The target is the putative HTH-type transcriptional regulator YdfH from Roseovarius.

Target sequence: MAKEVYSVIKGRILSGAYESGEFINEIALAEELNVSRTPIRETLARLEWEKLVTIIPRAGAMVAPAELNAVKEAYQVRLILEGDLGRRAALRVTQTQIEQLEAIKRKCEGLVNAGTQDDLNALSREYRAVLGAAASNKTLFEMSELLFNVTVRVWHTIPEKDAHAELASALIAEIGAIIEAFKAKDGDAAQKAMQDAIRYYTEKLRRLFRE

Starting minibinder: MSKSEENKQRLENSIALIKFNVELIKLVDEYVGKKAGEDEETDKFIQKVAEHFSKAGLKVIKSGKVLSKEELVEIMKNRVEVALEMIEEFLKKK

The two are predicted to dock like this:
């Protein structure tokens, strides 16, 4: 019950279906999901802890903005954590997981001149889930996911026509480099591939926002 | 103004408007709660206020317009005036 509510609300925030500055009405949401207000309040409290909303007492919550400094700091930590995630994954990856990555990469290639940022984000999460499974460290993966969630929404503030094709191409290049490192069981190459991707996103953010 | 400067200003304006709306709604909640009590009617009123300012804020953000500081302040002043009108109307009915 509360787990299902949490997944729905968080998914809406991360996809942009609930936009930064949008109010999530506690009563209306309880009615929509056919639940009491208790699991809604519990979900909103957890989302506030995760810095995705700000609670309006007894009424609901406001979706928090994507703050540029917080995003930059999250990318700095992601560089370290995701480099290690890639390294560990390369030493443990299975052939089935490599095939999953190849399929995900092909889907991303279809999105370069089509699809939406939501489509690309969904594929990015599929890719990250395979990476996490291969790395076989739940704590490292979950911490990495928390930071990914801090950073993902900043890209919704940029018009899709200005960023989508480049972001899709960057993800394709990242997954491609990871597949090659995984086939070679090369932890150092996988670490570099992850770090290169993070540095790319950090530099793109700097250029787009003059930071 | 360069595109990157416009991107930064637009983001900073969005953050300022969102944060202002949150603090204004919280102030309305605190004030009305003291004046009219914390019950179902008051909860629904605060939800109505939050929905109103959320929609107004999103309209500004979605416009993509890069607002000056003066324009941003004028929007904020208007939000306060609307909040006062909504409070007055609710308390008359209560």
């Amino acid at each position: 019950m509360a787990k299902e509510v949490y997944s729905v609300i968080k998914g809406r925030i991360l996809s942009g279906a609930y936009e930064s500055g949008e109010f999530i009405n506690e009563i209306a949401l309880a009615e929509e999901l056919n639940v009491s207000r208790t699991p809604i309040r519990e979900t909103l409290a957890r989302l506030e802890w995760e810095k995705l909303v700000t609670i309006i007492p007894r009424a609901g919550a406001m979706v928090a903005p994507a703050e540029l400094n917080a995003v930059k700091e999250a990318y700095q930590v992601r560089l370290i954590l995701e480099g290690d995630l890639g390294r560990r994954a390369a030493l443990r990856v299975t052939q089935t997981q490599i095939e999953q990555l190849e399929a995900i990469k092909r889907k991303c290639e279809g999105l370069v001149n089509a699809g939406t940022q939501d489509d690309l984000n969904a594929l990015s999460r599929e890719y990250r889930a395979v990476l996490g499974a291969a790395a076989s460290n739940k704590t490292l993966f979950e911490m990495s996911e928390l930071l990914f969630n801090v950073t993902v929404r900043v890209w919704h503030t940029i018009p899709e026509k200005d960023a989508h094709a480049e972001l899709a191409s960057a993800l394709i290049a990242e997954i491609g480099a990871i597949i090659e490192a995984f086939k070679a069981k090369d932890g150092d190459a996988a670490q570099k591939a992850m770090q290169d991707a993070i540095r790319y996103y950090t530099e793109k953010l700097r250029r787009l926002f003059r930071e | 103004m360069s595109k990157s400067e416009e991107n930064k200003q637009r983001l900073e304006n969005s953050i300022a408007l969102i944060k202002f709306n949150v603090e204004l709604i919280k102030l309305v909640d605190e004030y009305v709660g003291k004046k009219a009590g914390e019950d179902e009617e008051t909860d629904k009123f605060i939800q109505k206020v939050a929905e109103h300012f959320s929609k107004a804020g999103l309209k500004v953000i979605k416009s993509g317009k890069v607002l000056s500081k003066e324009e941003l302040v004028e929007i904020m002043k208007n939000r306060v005036e609307v909040a006062l009108e909504m409070i007055e109307e609710f308390l008359k009915k209560k």

All structures and binding effects described here were predicted by computation, and none was measured.

The first design carried D29N, in the binder's first helix, where the aspartate had formed a salt bridge with target R58. When it was modeled, the complex was stabilized, and D29N was kept. The asparagine hydrogen-bonded to R58 and to the backbone of target P57. An amide can donate hydrogen bonds as well as accept them, which may have suited this loop better than a charge.

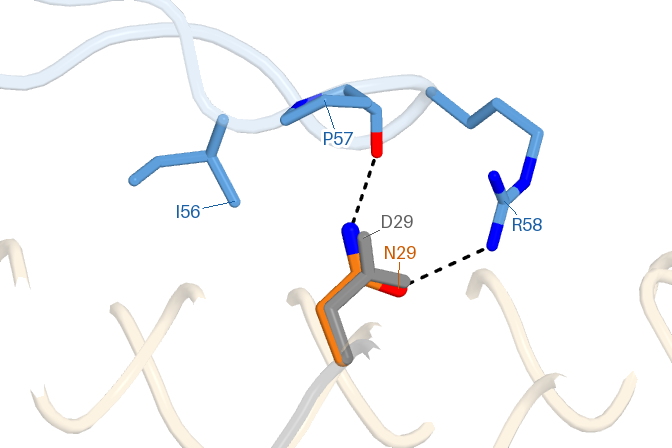
D29N beside target I56, P57 and R58, with the old side chain gray, the new one orange and target residues blue. These views use one predicted model apiece and draw its polar contacts as dashes; only those that persist from model to model count as bonds in the text.

K3Y/I15N/Q47S/S54N altered the first two helices. K3 had paired with target D162, and I15 had rested against P65 and E67. Q47 had lain across target F23, N25, I27 and A59, while S54 had hydrogen-bonded to the backbone of G21 and F23. Adding these substitutions was expected to make binding much weaker. Y3 and N54 still made hydrogen bonds, but N15 and S47 only grazed the target. Lost packing was a plausible cause, though no single substitution could be blamed.

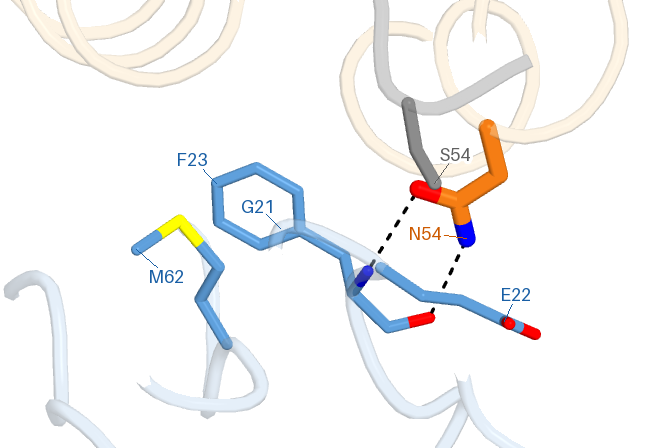
S54N with target G21, E22, F23 and M62.

A50L enlarged a second-helix residue that sat against target F23. The prediction was a worse binder. Leucine reached target I56 as well, but binder E51 lost its hydrogen bond to target N25, and binder S54 lost contact with M62. The extra bulk probably disturbed the seating of the helix.

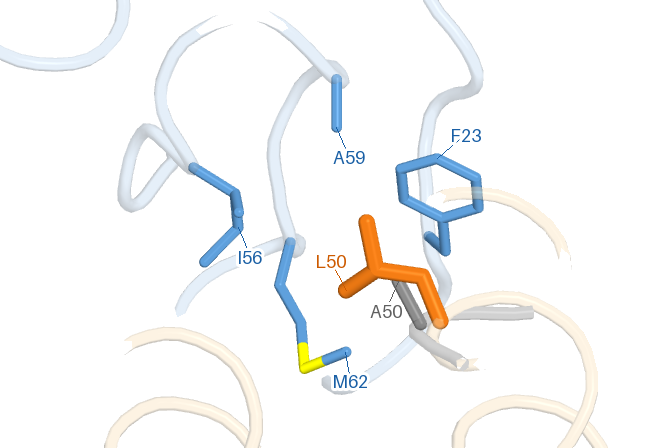
A50L among target F23, I56, A59 and M62.

In N7R/I25L/D39N/F45Q, two substitutions lay at the interface. N7 had touched target I158 and F209 and hydrogen-bonded to the L208 backbone, and I25 had touched I56 and M62. By the model's reckoning, this variant bound more strongly than the best design so far, and all four substitutions were carried forward. R7 lay against target L208 and F209, L25 stayed on I56, and N39 and Q45, like their predecessors, made no lasting contact. Elsewhere, binder I46 met target A59, and binder S4 and Q47 gained hydrogen bonds to R210 and N25, while other contacts lapsed. The credit could not be apportioned.

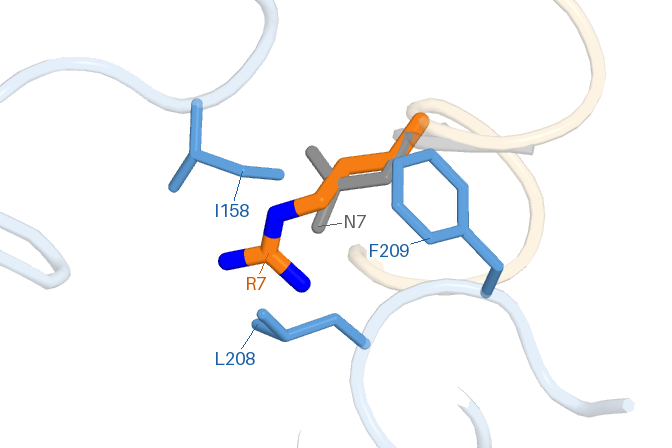
N7R near target I158, L208 and F209.

Q47M replaced the glutamine that covered target F23, N25, I27 and A59 and hydrogen-bonded to N25 and the A59 backbone. The modeled complex was essentially unaffected, and glutamine stayed. Methionine covered the same residues without the hydrogen bonds, suggesting that a long side chain mattered more here than a polar tip.

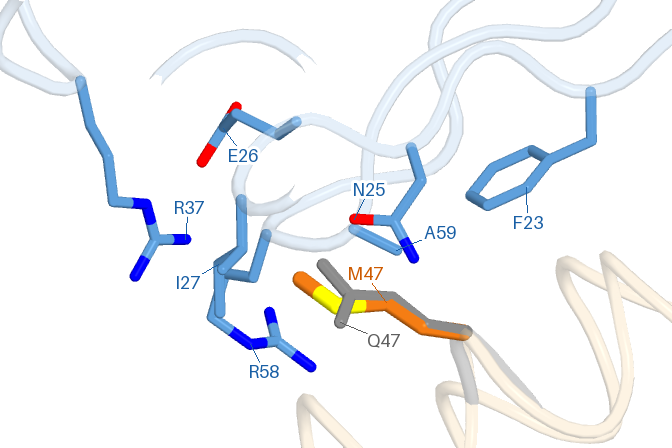
Q47M with target F23, N25, E26, I27, R37, R58 and A59.

E5M changed a residue near the start of the first helix that leaned on target R210. It was predicted to make little difference to binding and was not kept. Methionine only brushed R210, so the original contact had probably contributed little.

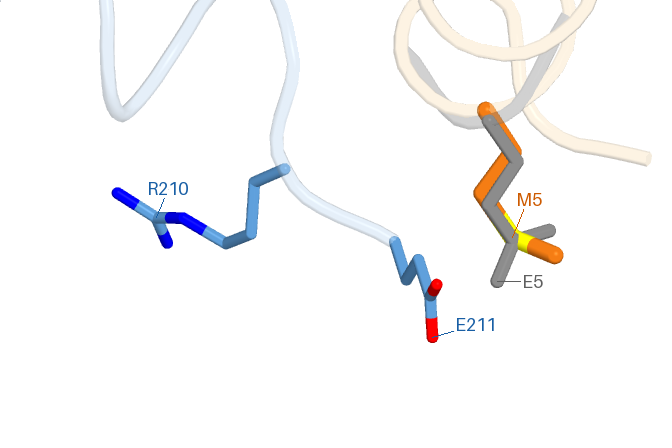
E5M beside target R210 and E211.

S2Y put an aromatic ring at the binder's N-terminal end, where serine had scarcely reached target R210. The computed result was no real change in binding, and serine remained. The tyrosine found no stable partner, as might be expected at a loose chain end.

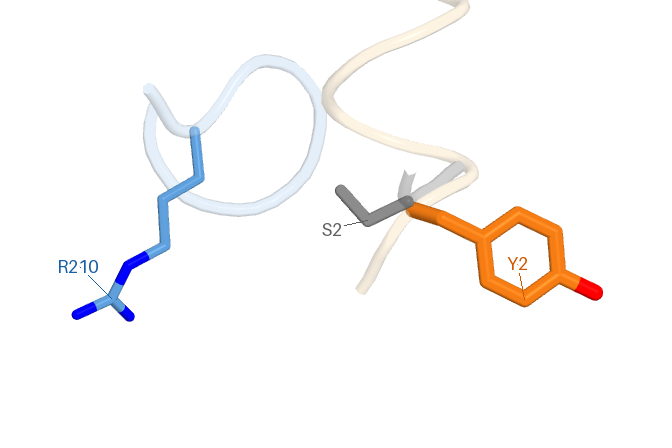
S2Y near target R210.

L11M/I15H/I46W/S54Y changed four interface residues. L11 had contacted target L68 and F209, I15 had contacted P65 and E67, I46 had rested on A59, and S54 had sat against E22 and F23. The model judged this variant far weaker than the best design so far. M11 added target T157, H15 kept only P65, and W46 lay on R58. Y54 hydrogen-bonded to the G21 backbone instead of that of F23. Binder K8, V22 and E38 all lost packing, so the new rings may together have displaced the helices.

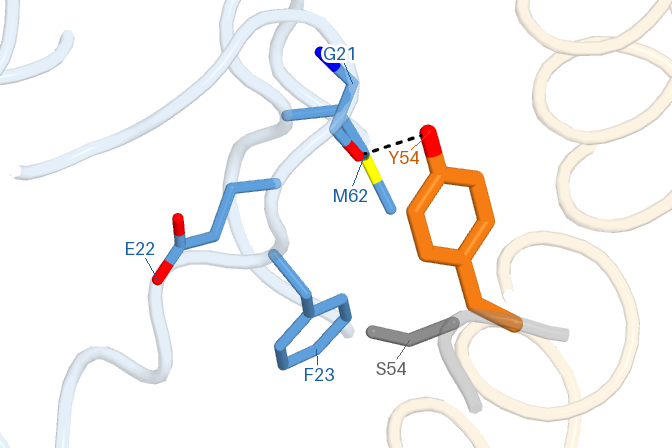
S54Y with target G21, E22, F23 and M62, the old binder laid onto the new pose.

The next design was E5Q/K26W/A50G/E51V. E5 had touched target R210, and K26 had skimmed T54, I55 and I56. A50 and E51 had both packed against target F23, with E51 also hydrogen-bonding to N25. In the model, the complex was destabilized. Q5 shifted to target E211, and W26 gained P57 and a hydrogen bond to the I55 backbone, but G50 and V51 hardly reached F23. The looser hold on that ring, perhaps with glycine's poor helix propensity, could have outweighed the gains.

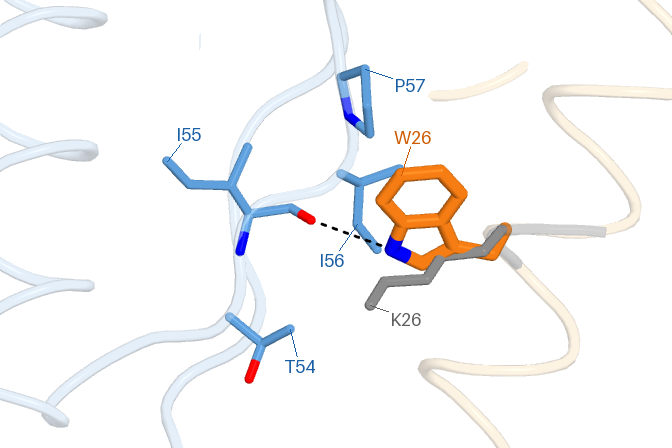
K26W beside target T54, I55, I56 and P57.

R7Y replaced the arginine lying on target L208 and F209. The substitution was expected to leave binding about the same, and arginine was retained. Tyrosine kept both partners, added I158 and P159, and hydrogen-bonded to D162. The contacts did not explain why this broader footprint brought no advantage.

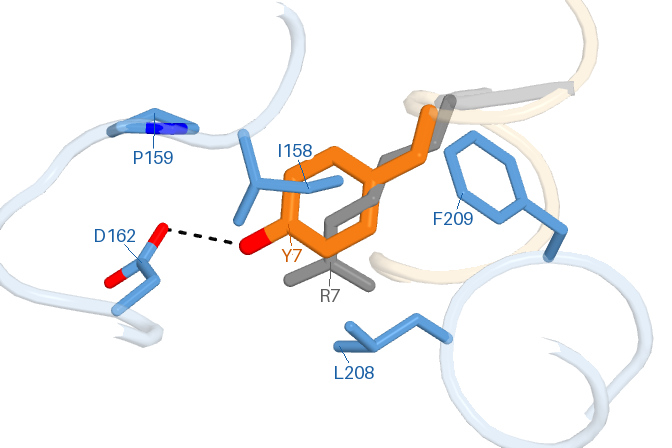
R7Y with target I158, P159, D162, L208 and F209.

I18H altered a first-helix residue nestled against target S20, G21 and P65. The model gave a worse binder. Histidine hydrogen-bonded to target T54 and lay against M62, A64 and P65, leaving S20 and G21, while the salt bridge from binder K19 to target E67 disappeared. A polar ring apparently fitted this spot less well than a branched aliphatic group.

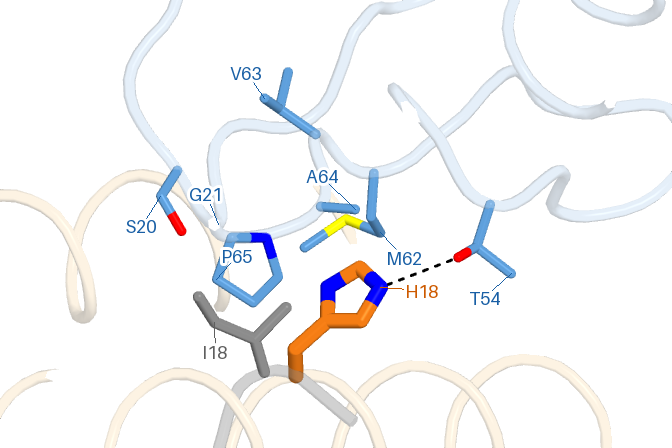
I18H among target S20, G21, T54, M62, V63, A64 and P65.

I15A/N21D/Q47M/V73E touched all three helices. I15 had contacted target P65 and E67, and Q47 had spanned F23, N25, I27 and A59; binder N21 and V73 had no regular partners on the target. By the model's estimate, the variant bound about as well as the best design so far, which it did not replace. A15 kept P65, M47 again preserved the packing, and D21 and E73 did not engage the target. Either each effect was small or opposing effects canceled.

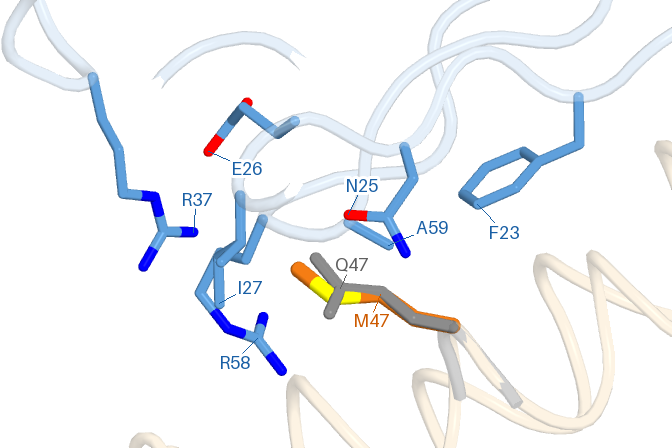
Q47M in this combination, with target F23, N25, E26, I27, R37, R58 and A59.

R7L/I15P/I18Y/N29S lay wholly in the first helix. R7 had touched target L208 and F209, I15 had touched P65 and E67, and I18 had touched S20, G21 and P65. N29 had hydrogen-bonded to P57 and R58. When this design was modeled, the complex became less stable. L7 added target I158, and Y18 made extensive contacts around T54 and M62, but P15 nearly lost P65 and S29 kept only the P57 bond. As with H18, the K19 salt bridge vanished. A ring at binder position 18 and a proline within the helix were both plausible liabilities.

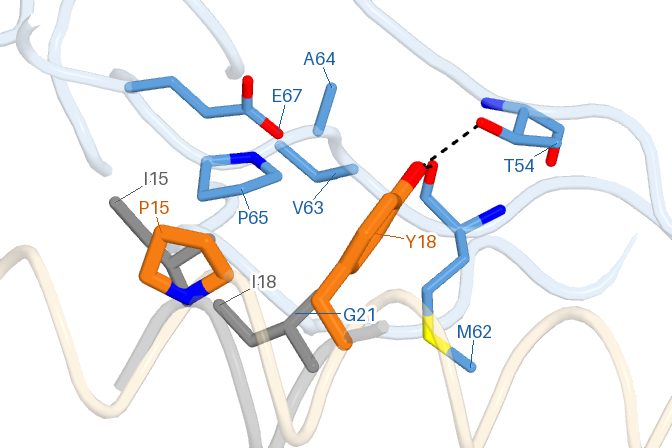
I18Y and I15P with target G21, T54, M62, V63, A64, P65 and E67.

I15A was then made alone, shortening the side chain that met target P65 and E67. It was predicted to tighten binding and was carried forward. Alanine kept P65 and gave up E67, while binder S4 traded its hydrogen bond to target R210 for packing against L208 and F209. A small, helix-favoring residue may have let the helix settle more comfortably. The earlier combination containing I15A had shown no gain, so its other substitutions had presumably offset the benefit.

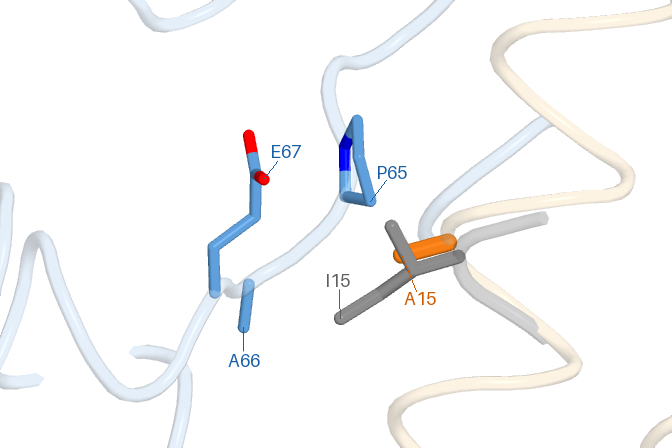
I15A beside target P65, A66 and E67.

I61K introduced a charge in the second helix, where isoleucine had only just reached target S20. The prediction was a far worse binder, although the complex could not be modeled reliably and no new contacts could be assigned. The isoleucine may have supported the binder's own fold, but that remained conjecture.

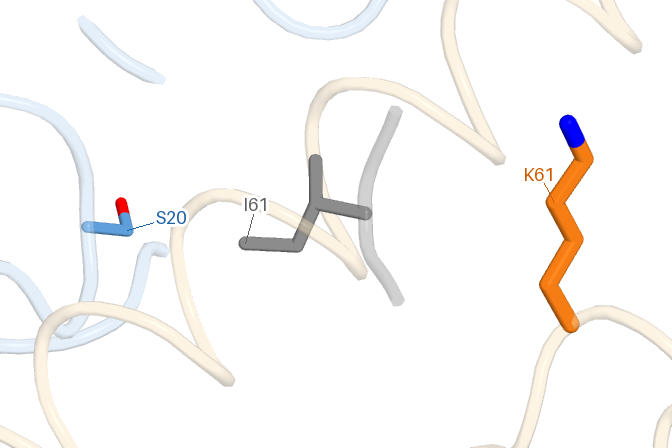
I61K near target S20, the variant laid onto the earlier design's pose.

The best design overall was N7R/I15A/I25L/D29N/D39N/F45Q, predicted to bind far better than the starting minibinder and modeled with a confident interface.

Final sequence: MSKSEERKQRLENSAALIKFNVELLKLVNEYVGKKAGENEETDKQIQKVAEHFSKAGLKVIKSGKVLSKEELVEIMKNRVEVALEMIEEFLKKK

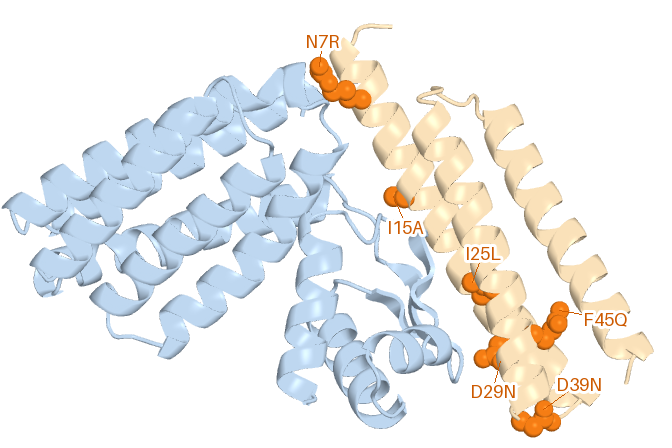
The whole final complex, with the target pale blue, the binder pale orange and the side chains that differ from the start as orange spheres.

The predictions favored a first helix that laid mostly nonpolar side chains along the target: L11 against L68, T157 and F209, A15 and I18 against P65, V22 against T54 and M62, and L25 against I56. Binder position 15 did best with alanine and position 18 with isoleucine. Position 7 accepted arginine or tyrosine over target L208 and F209, and in the final model R7 also paired with D162. Position 29 favored a neutral amide, which ended up bonded only to the target's P57 backbone. Salt bridges joined binder K19 to target E67, and binder E38 and D43 to R58.

On the second helix, the favored arrangement centered on target F23, with long glutamine or methionine at binder position 47, alanine at 50, and E51 and S54 hydrogen-bonding to target N25 and the F23 backbone. The predictions argued against leucine at binder position 50, rings at 18 and, with less certainty about the structure, lysine at 61. Combinations that shortened position 47, put glycine at 50, enlarged 54, or placed a polar residue or proline at 15 also fared poorly, though those substitutions were never isolated. Changes at positions 2 and 5 offered nothing, and added contacts alone were no assurance of tighter predicted binding.